Variants of a minibinder against a DUF371 domain-containing protein

The target was a DUF371 domain-containing protein from Nitrososphaerota.

Target sequence: MVQDEVIFYGHPNVQSLHGKTVEITKDEHLTLRGDCIIGVRASKACADLDETLKRRLASNDSVVSIEIMVGSETFVINGRGDERISLQNPHDIVIRKTNFVCPRTLSVRCDKASSDVPRKIVKMLQDKDAKGIFRITIE

Starting binder sequence: NRILKQFDIDITGWTKDDLVEFLEELRNQFERRLPEKKFQKVKAIIDKYIRKVREAKSMKDIPDDFLQSAKREVKAVLDEN

Predicted structure:
Amino acid sequence: MVQDEVIFYGHPNVQSLHGKTVEITKDEHLTLRGDCIIGVRASKACADLDETLKRRLASNDSVVSIEIMVGSETFVINGRGDERISLQNPHDIVIRKTNFVCPRTLSVRCDKASSDVPRKIVKMLQDKDAKGIFRITIE
Amino acid sequence: NRILKQFDIDITGWTKDDLVEFLEELRNQFERRLPEKKFQKVKAIIDKYIRKVREAKSMKDIPDDFLQSAKREVKAVLDEN
């Protein structure tokens, strides 16, 4: 088991309405038009993740579990690694239902996207002081 | 500009769908960071390049300088006073 965690915070403009992706970012800014972003001021971006985790994500065989935890609420997304995953982006983390890989891509072929995040969790994340944990696990 | 640097990506081996998804993500990143007037100009440029990808028969018809051409047009808008 290899695991890493990213702390992130809410923002009044979190919508979590994108049909293909979930994103967290180190940025502090979010307009109402940023529909895939669930959190800002992230403690880590792709480039900052655990090096062992990065090597495991760069494999087509890896099965990835992502937990989004806010208060007492937890939402789980299951996805896959991909041999093309580089995790070079220093600003953002993106997971995808598609198989598209770029330096922001953590996981592909995910079973859920930001539109699937329970609205209770989304409402909690509309508070700028709400703290979330984005936990990445590869068994 | 960190979004502009993303245009320098190597697209070797990408499908048309990959390139469209990439361009759509760039558009979304600009949308959340730009004032409305500038964003509409950037959106028009990116949407033009998305149409060019969709109209191409295959990735072989996409010029080698495709993303650099898009980058130059977007940068010109970002540099306006």

Every structure and every verdict on binding here came from computation, not from experiment.

The first design made the change R33Y in the binder's second helix, where the arginine formed a salt bridge with target D27. Predicted binding stayed about the same, and the starting sequence remained the incumbent, the design on which changes were made until one improved on it. The tyrosine lay against D27 and hydrogen-bonded to it, which may have made up for the lost charge pair.

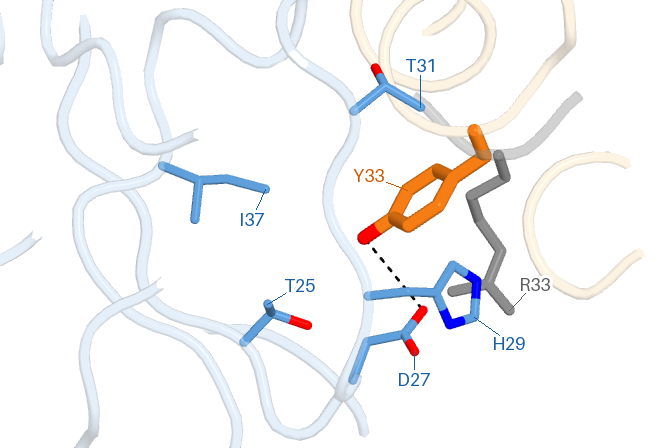
R33Y is shown near target D27 and T25, with the old side chain gray, the new one orange and target residues blue. Dashes in these pictures mark polar contacts in a single prediction; the text follows the consensus of the predictions, so the two can differ.

E21F, in the same helix, replaced a glutamate that paired with target R96, hydrogen-bonded to T98 and rested against T98 and F100. This change was predicted to weaken binding greatly. Phenylalanine kept only the F100 contact, suggesting that a ring could not substitute for the polar interactions.

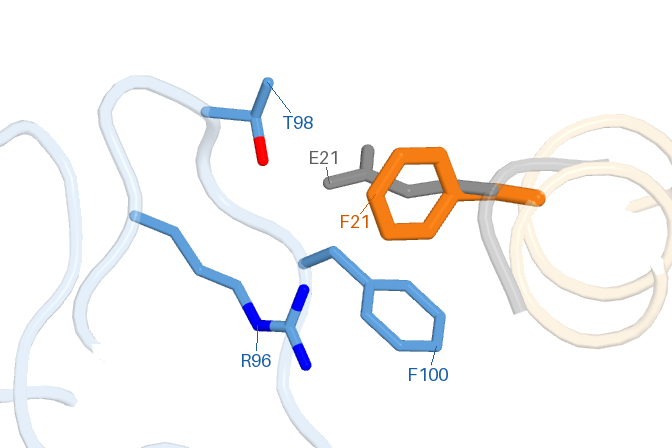
E21F is shown with target R96, T98 and F100.

One turn along, E25M removed a carboxylate that bridged target R96 and R104. Modelled binding weakened sharply. The methionine could not be placed with confidence, but a neutral side chain would be expected to suit two arginines poorly.

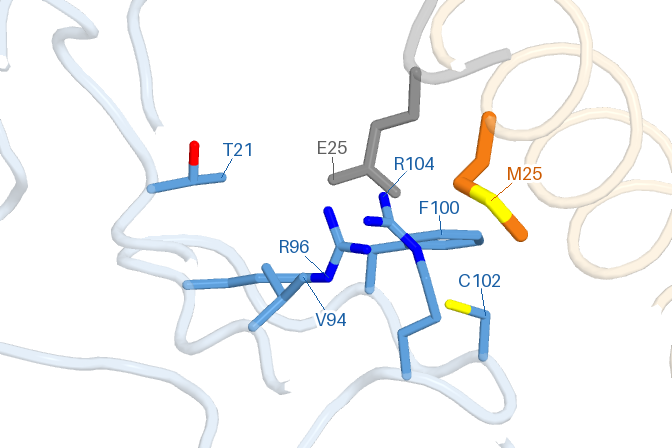
E25M is shown with target R96 and R104.

E25D shortened the same bridging glutamate by one methylene. It was predicted to strengthen binding, and this design became the incumbent. Aspartate paired with both target arginines too, so the contacts alone did not explain the gain; a less flexible side chain may have cost less to hold in place.

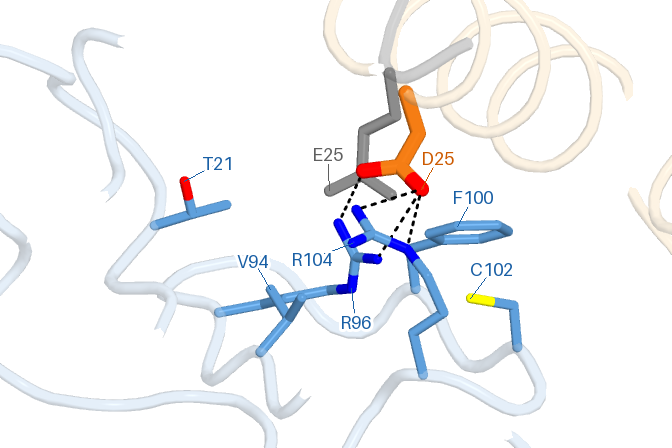
E25D is shown with target R96 and R104.

F22D+D25E replaced a second-helix phenylalanine that lay against target F100 and lengthened the aspartate paired with R96 and R104. Together the changes weakened predicted binding. Both new residues kept those partners, though binder R2 lost its hydrogen bond to target H91. A charge beside an aromatic ring, the return to glutamate, or both could have been responsible.

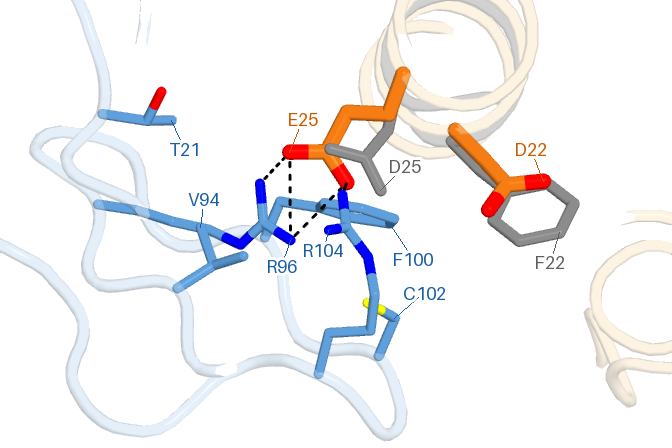
F22D+D25E is shown with target F100, R96 and R104.

In the first helix, R2H altered an arginine that formed a salt bridge with target D27 and both touched and hydrogen-bonded to H91. Binding was predicted to be essentially unchanged, and the incumbent stayed. Histidine retained only the packing against H91, so the polar links seemed to contribute little.

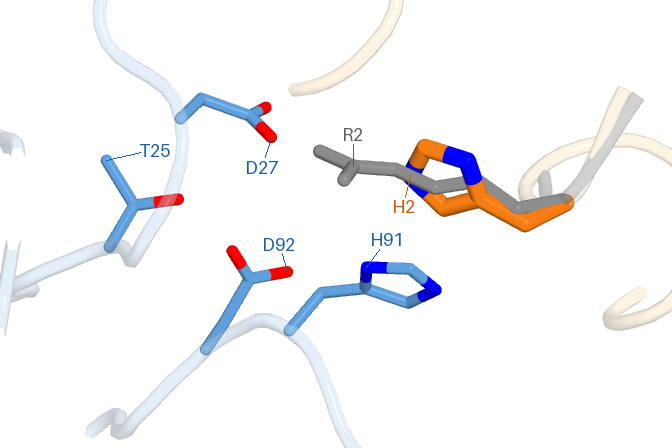
R2H is shown with target D27 and H91.

Q29D+E31Y changed two second-helix residues, which rested against target R104 and R33 respectively. The prediction was for weaker binding. The aspartate sat near the like charge of target E23, while the tyrosine lay against target R33 and made a backbone hydrogen bond to it. Repulsion was a plausible cause, but its effect could not be separated from the tyrosine's.

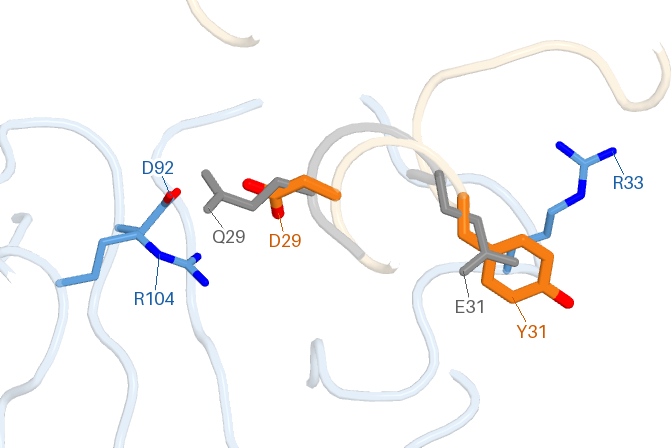
Q29D+E31Y is shown with target R33, D92 and R104.

E21D shortened the glutamate that, in the incumbent, hydrogen-bonded to target T98 and touched T98 and F100. Although the charge was preserved, predicted binding fell steeply. Aspartate reached only F100. Since phenylalanine had also lost T98, the position appeared to need a polar group with enough reach to meet that threonine.

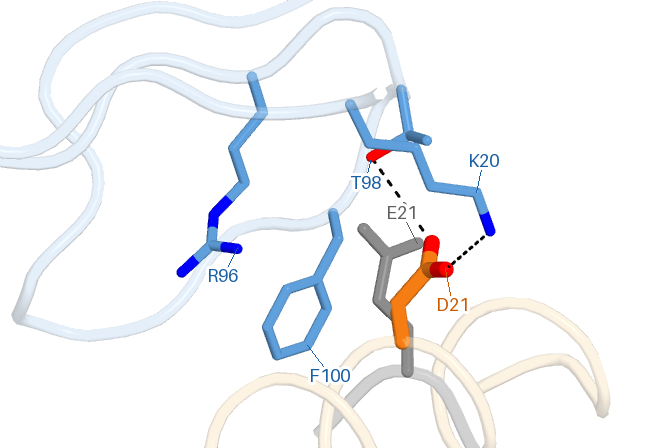
E21D is shown with target R96, T98 and F100.

W14I exchanged a tryptophan in the binder loop before the second helix, where it leaned on target F100. The exchange was predicted to weaken binding. Isoleucine made no lasting contact with the target, probably because it was too small to span the gap that the indole had filled.

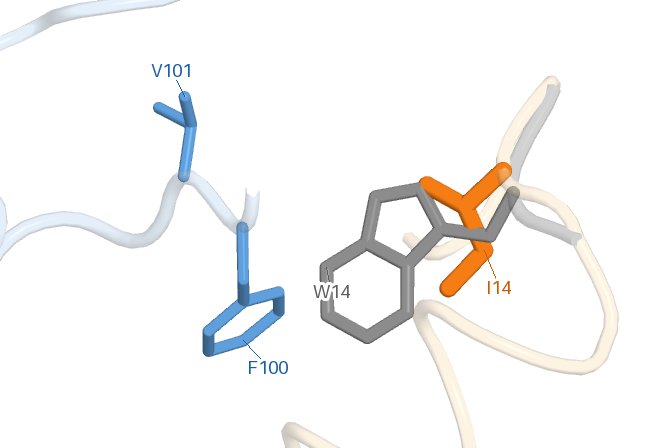
W14I is shown with target F100 and V101.

E36L+E55K altered the third helix, where binder E36 formed a salt bridge with target R33 and binder E55 had no stable target partner. Computed binding strengthened, and both changes passed into the new incumbent. Leucine packed against target R33, whose methylene groups can offer a nonpolar surface, while the lysine found no regular partner. Either the packing or the binder's shift in net charge may have helped.

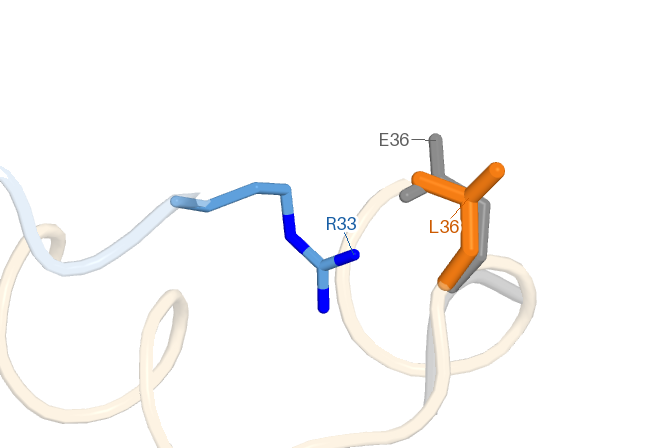
E36L is shown with target R33.

N28Q lengthened a second-helix asparagine that only grazed target H18. It made little difference to predicted binding and was not kept. Glutamine hydrogen-bonded to target H18 and D35 and lay against H18 and C36. The cost of ordering and desolvating it may have cancelled those additions.

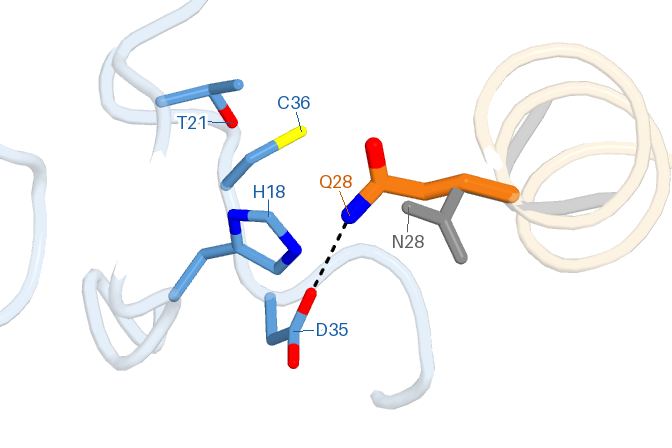
N28Q is shown with target H18, D35 and C36.

R33K revisited the binder arginine that now paired with both target D27 and D92. Modelled binding held steady, and arginine stayed. Lysine kept only the bridge to D27, the partner that tyrosine had also engaged, so the link to D92 appeared dispensable.

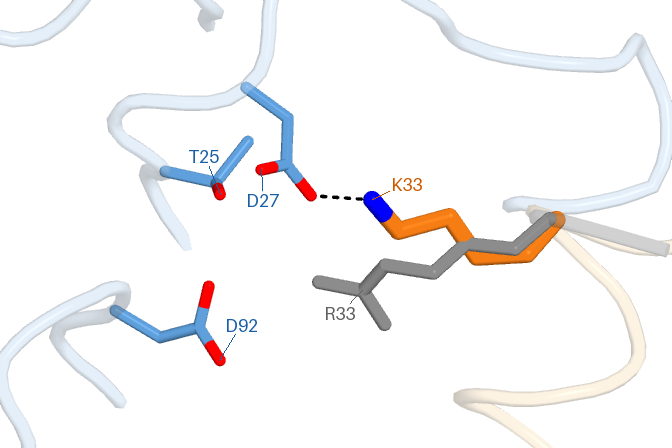
R33K is shown with target T25, D27 and D92.

E31Y was next made alone, replacing a glutamate that lay against target R33 and hydrogen-bonded through its backbone to target T31 and R33. Binding was predicted to become much weaker. Tyrosine kept the contacts with target R33 but lost the bond to T31. Binder R32 also lost its backbone bond to T31 while coming against target G34, and binder D18 lost its packing on F100. The bulky ring may have shifted the helix on the target.

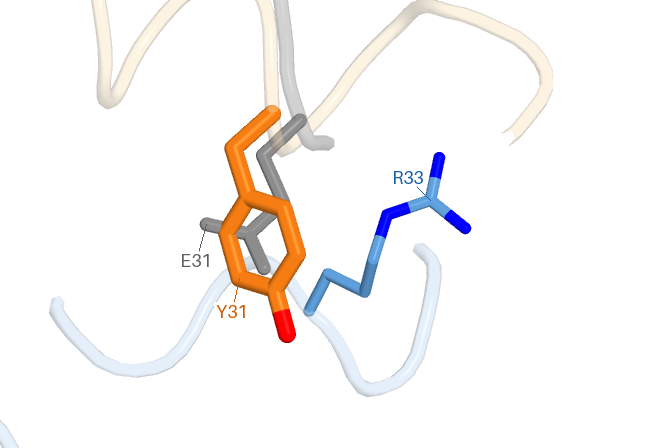
E31Y is shown with target R33.

R32A truncated the neighboring binder arginine, which paired with target E23 and D92, touched I37, shared a backbone hydrogen bond with T31 and lay near the positive charge of R104. The change was predicted to strengthen binding greatly, giving a new incumbent. Alanine gave up the side-chain contacts but extended the backbone bonding to T31. Binder N28 gained a hydrogen bond to target H18 and contact with C36, and binder R33 took over the salt bridge to E23. Relief of crowding and repulsion probably let the helix settle better.

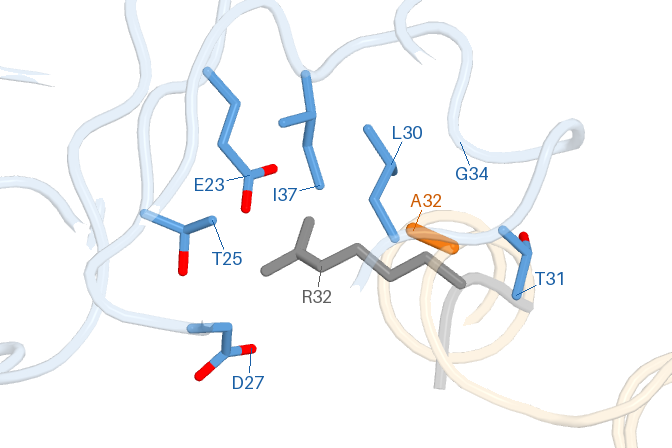
R32A is shown with target E23, T31 and I37.

Early in the second helix, D18N neutralized an aspartate that rested on target F100. Predicted binding scarcely moved, and the incumbent stood. Asparagine only brushed target R84, N99 and F100, implying that neither the charge nor the original packing mattered much.

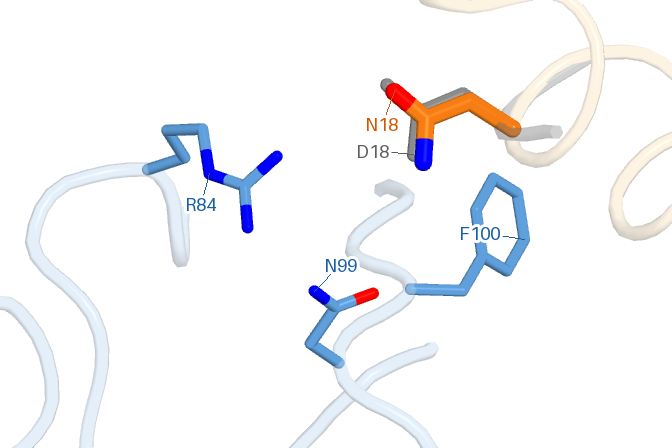
D18N is shown with target R84, N99 and F100.

E31Q+L36R changed two residues that lay against target R33, the glutamate also bonding through its backbone to target T31 and R33. The pair left computed binding about level and was not adopted. Both new side chains still touched target R33, and glutamine hydrogen-bonded to that residue's backbone while keeping the T31 link. Binder I9 lost contact with target P103. The largely preserved local contacts may have explained the tolerance.

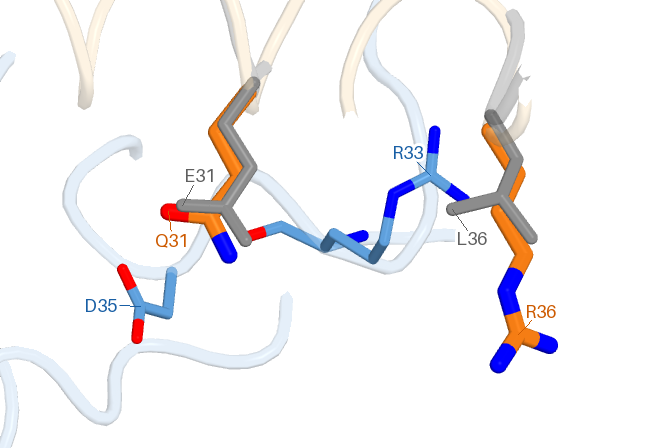
E31Q+L36R is shown with target R33 and D35.

L36R alone replaced the leucine resting on target R33. Binding was predicted neither to strengthen nor to weaken appreciably, so leucine stayed. The new arginine packed against the target's arginine despite their like charges, which suggested that contact here did not require a wholly nonpolar residue.

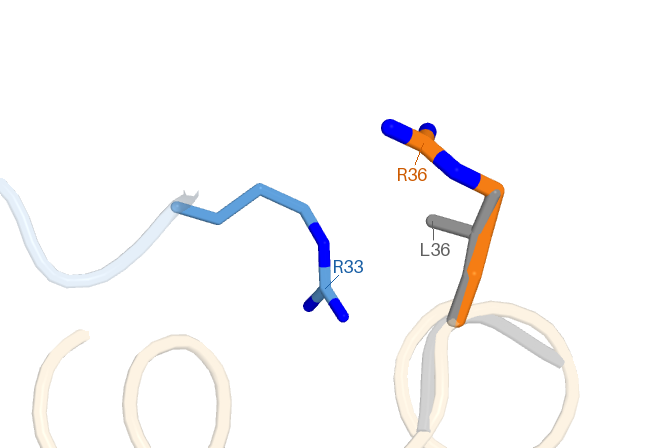
L36R is shown with target R33.

E31G removed the side chain that lay against target R33, at a position whose backbone bonded to target T31 and R33. Predicted binding was about the same, and the incumbent was retained. Glycine preserved the backbone bonds. Binder F39 came against target R33, binder N28 lost contact with C36, and binder R33 no longer lay close to R104. The main chain thus seemed to do the important work at position 31, where glycine was tolerated but tyrosine was not.

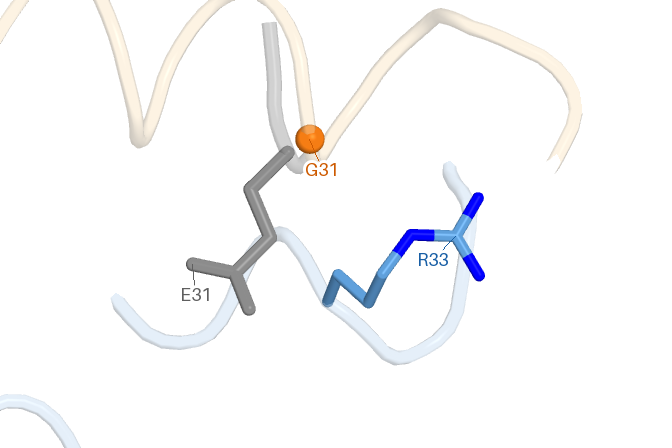
E31G is shown with target R33.

The best design overall carried E25D+R32A+E36L+E55K and was predicted to bind far more strongly than the starting sequence, with a confidently modelled interface.

Final binder sequence: NRILKQFDIDITGWTKDDLVEFLEDLRNQFEARLPLKKFQKVKAIIDKYIRKVRKAKSMKDIPDDFLQSAKREVKAVLDEN

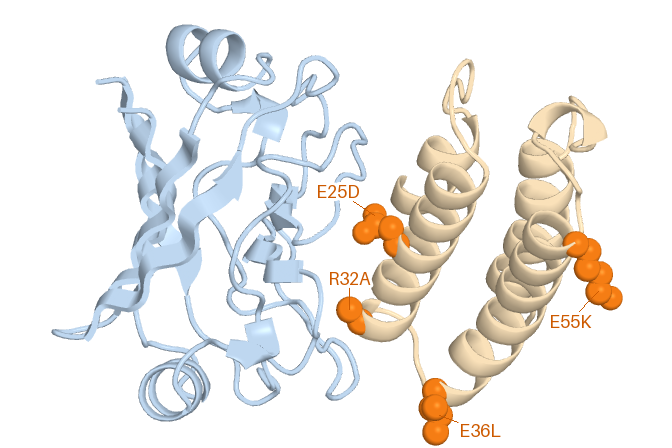
The whole final complex is shown with the target pale blue, the binder pale orange and the side chains that differ from the start as orange spheres.

For this target, the predictions favored an interface carried mainly by the binder's second helix, with acids of particular lengths: glutamate at position 21 to reach target T98, and aspartate at 25 to pair with target R96 and R104. They favored keeping aromatic residues against target F100, namely binder W14 and, less certainly, F22. Alanine was strongly preferred to arginine at position 32, where the backbone, together with that of residue 31, bonded to the target loop holding T31 and R33.

Binder positions 2, 18, 28 and 33 tolerated the alternatives tried, and leucine or arginine served at 36. The predictions argued against removing the acid at 25, losing polar reach at 21, shrinking the tryptophan at 14, or placing a bulky side chain such as tyrosine at 31 or arginine at 32. An acid at 29, near target E23, was also suspect, though never tested alone.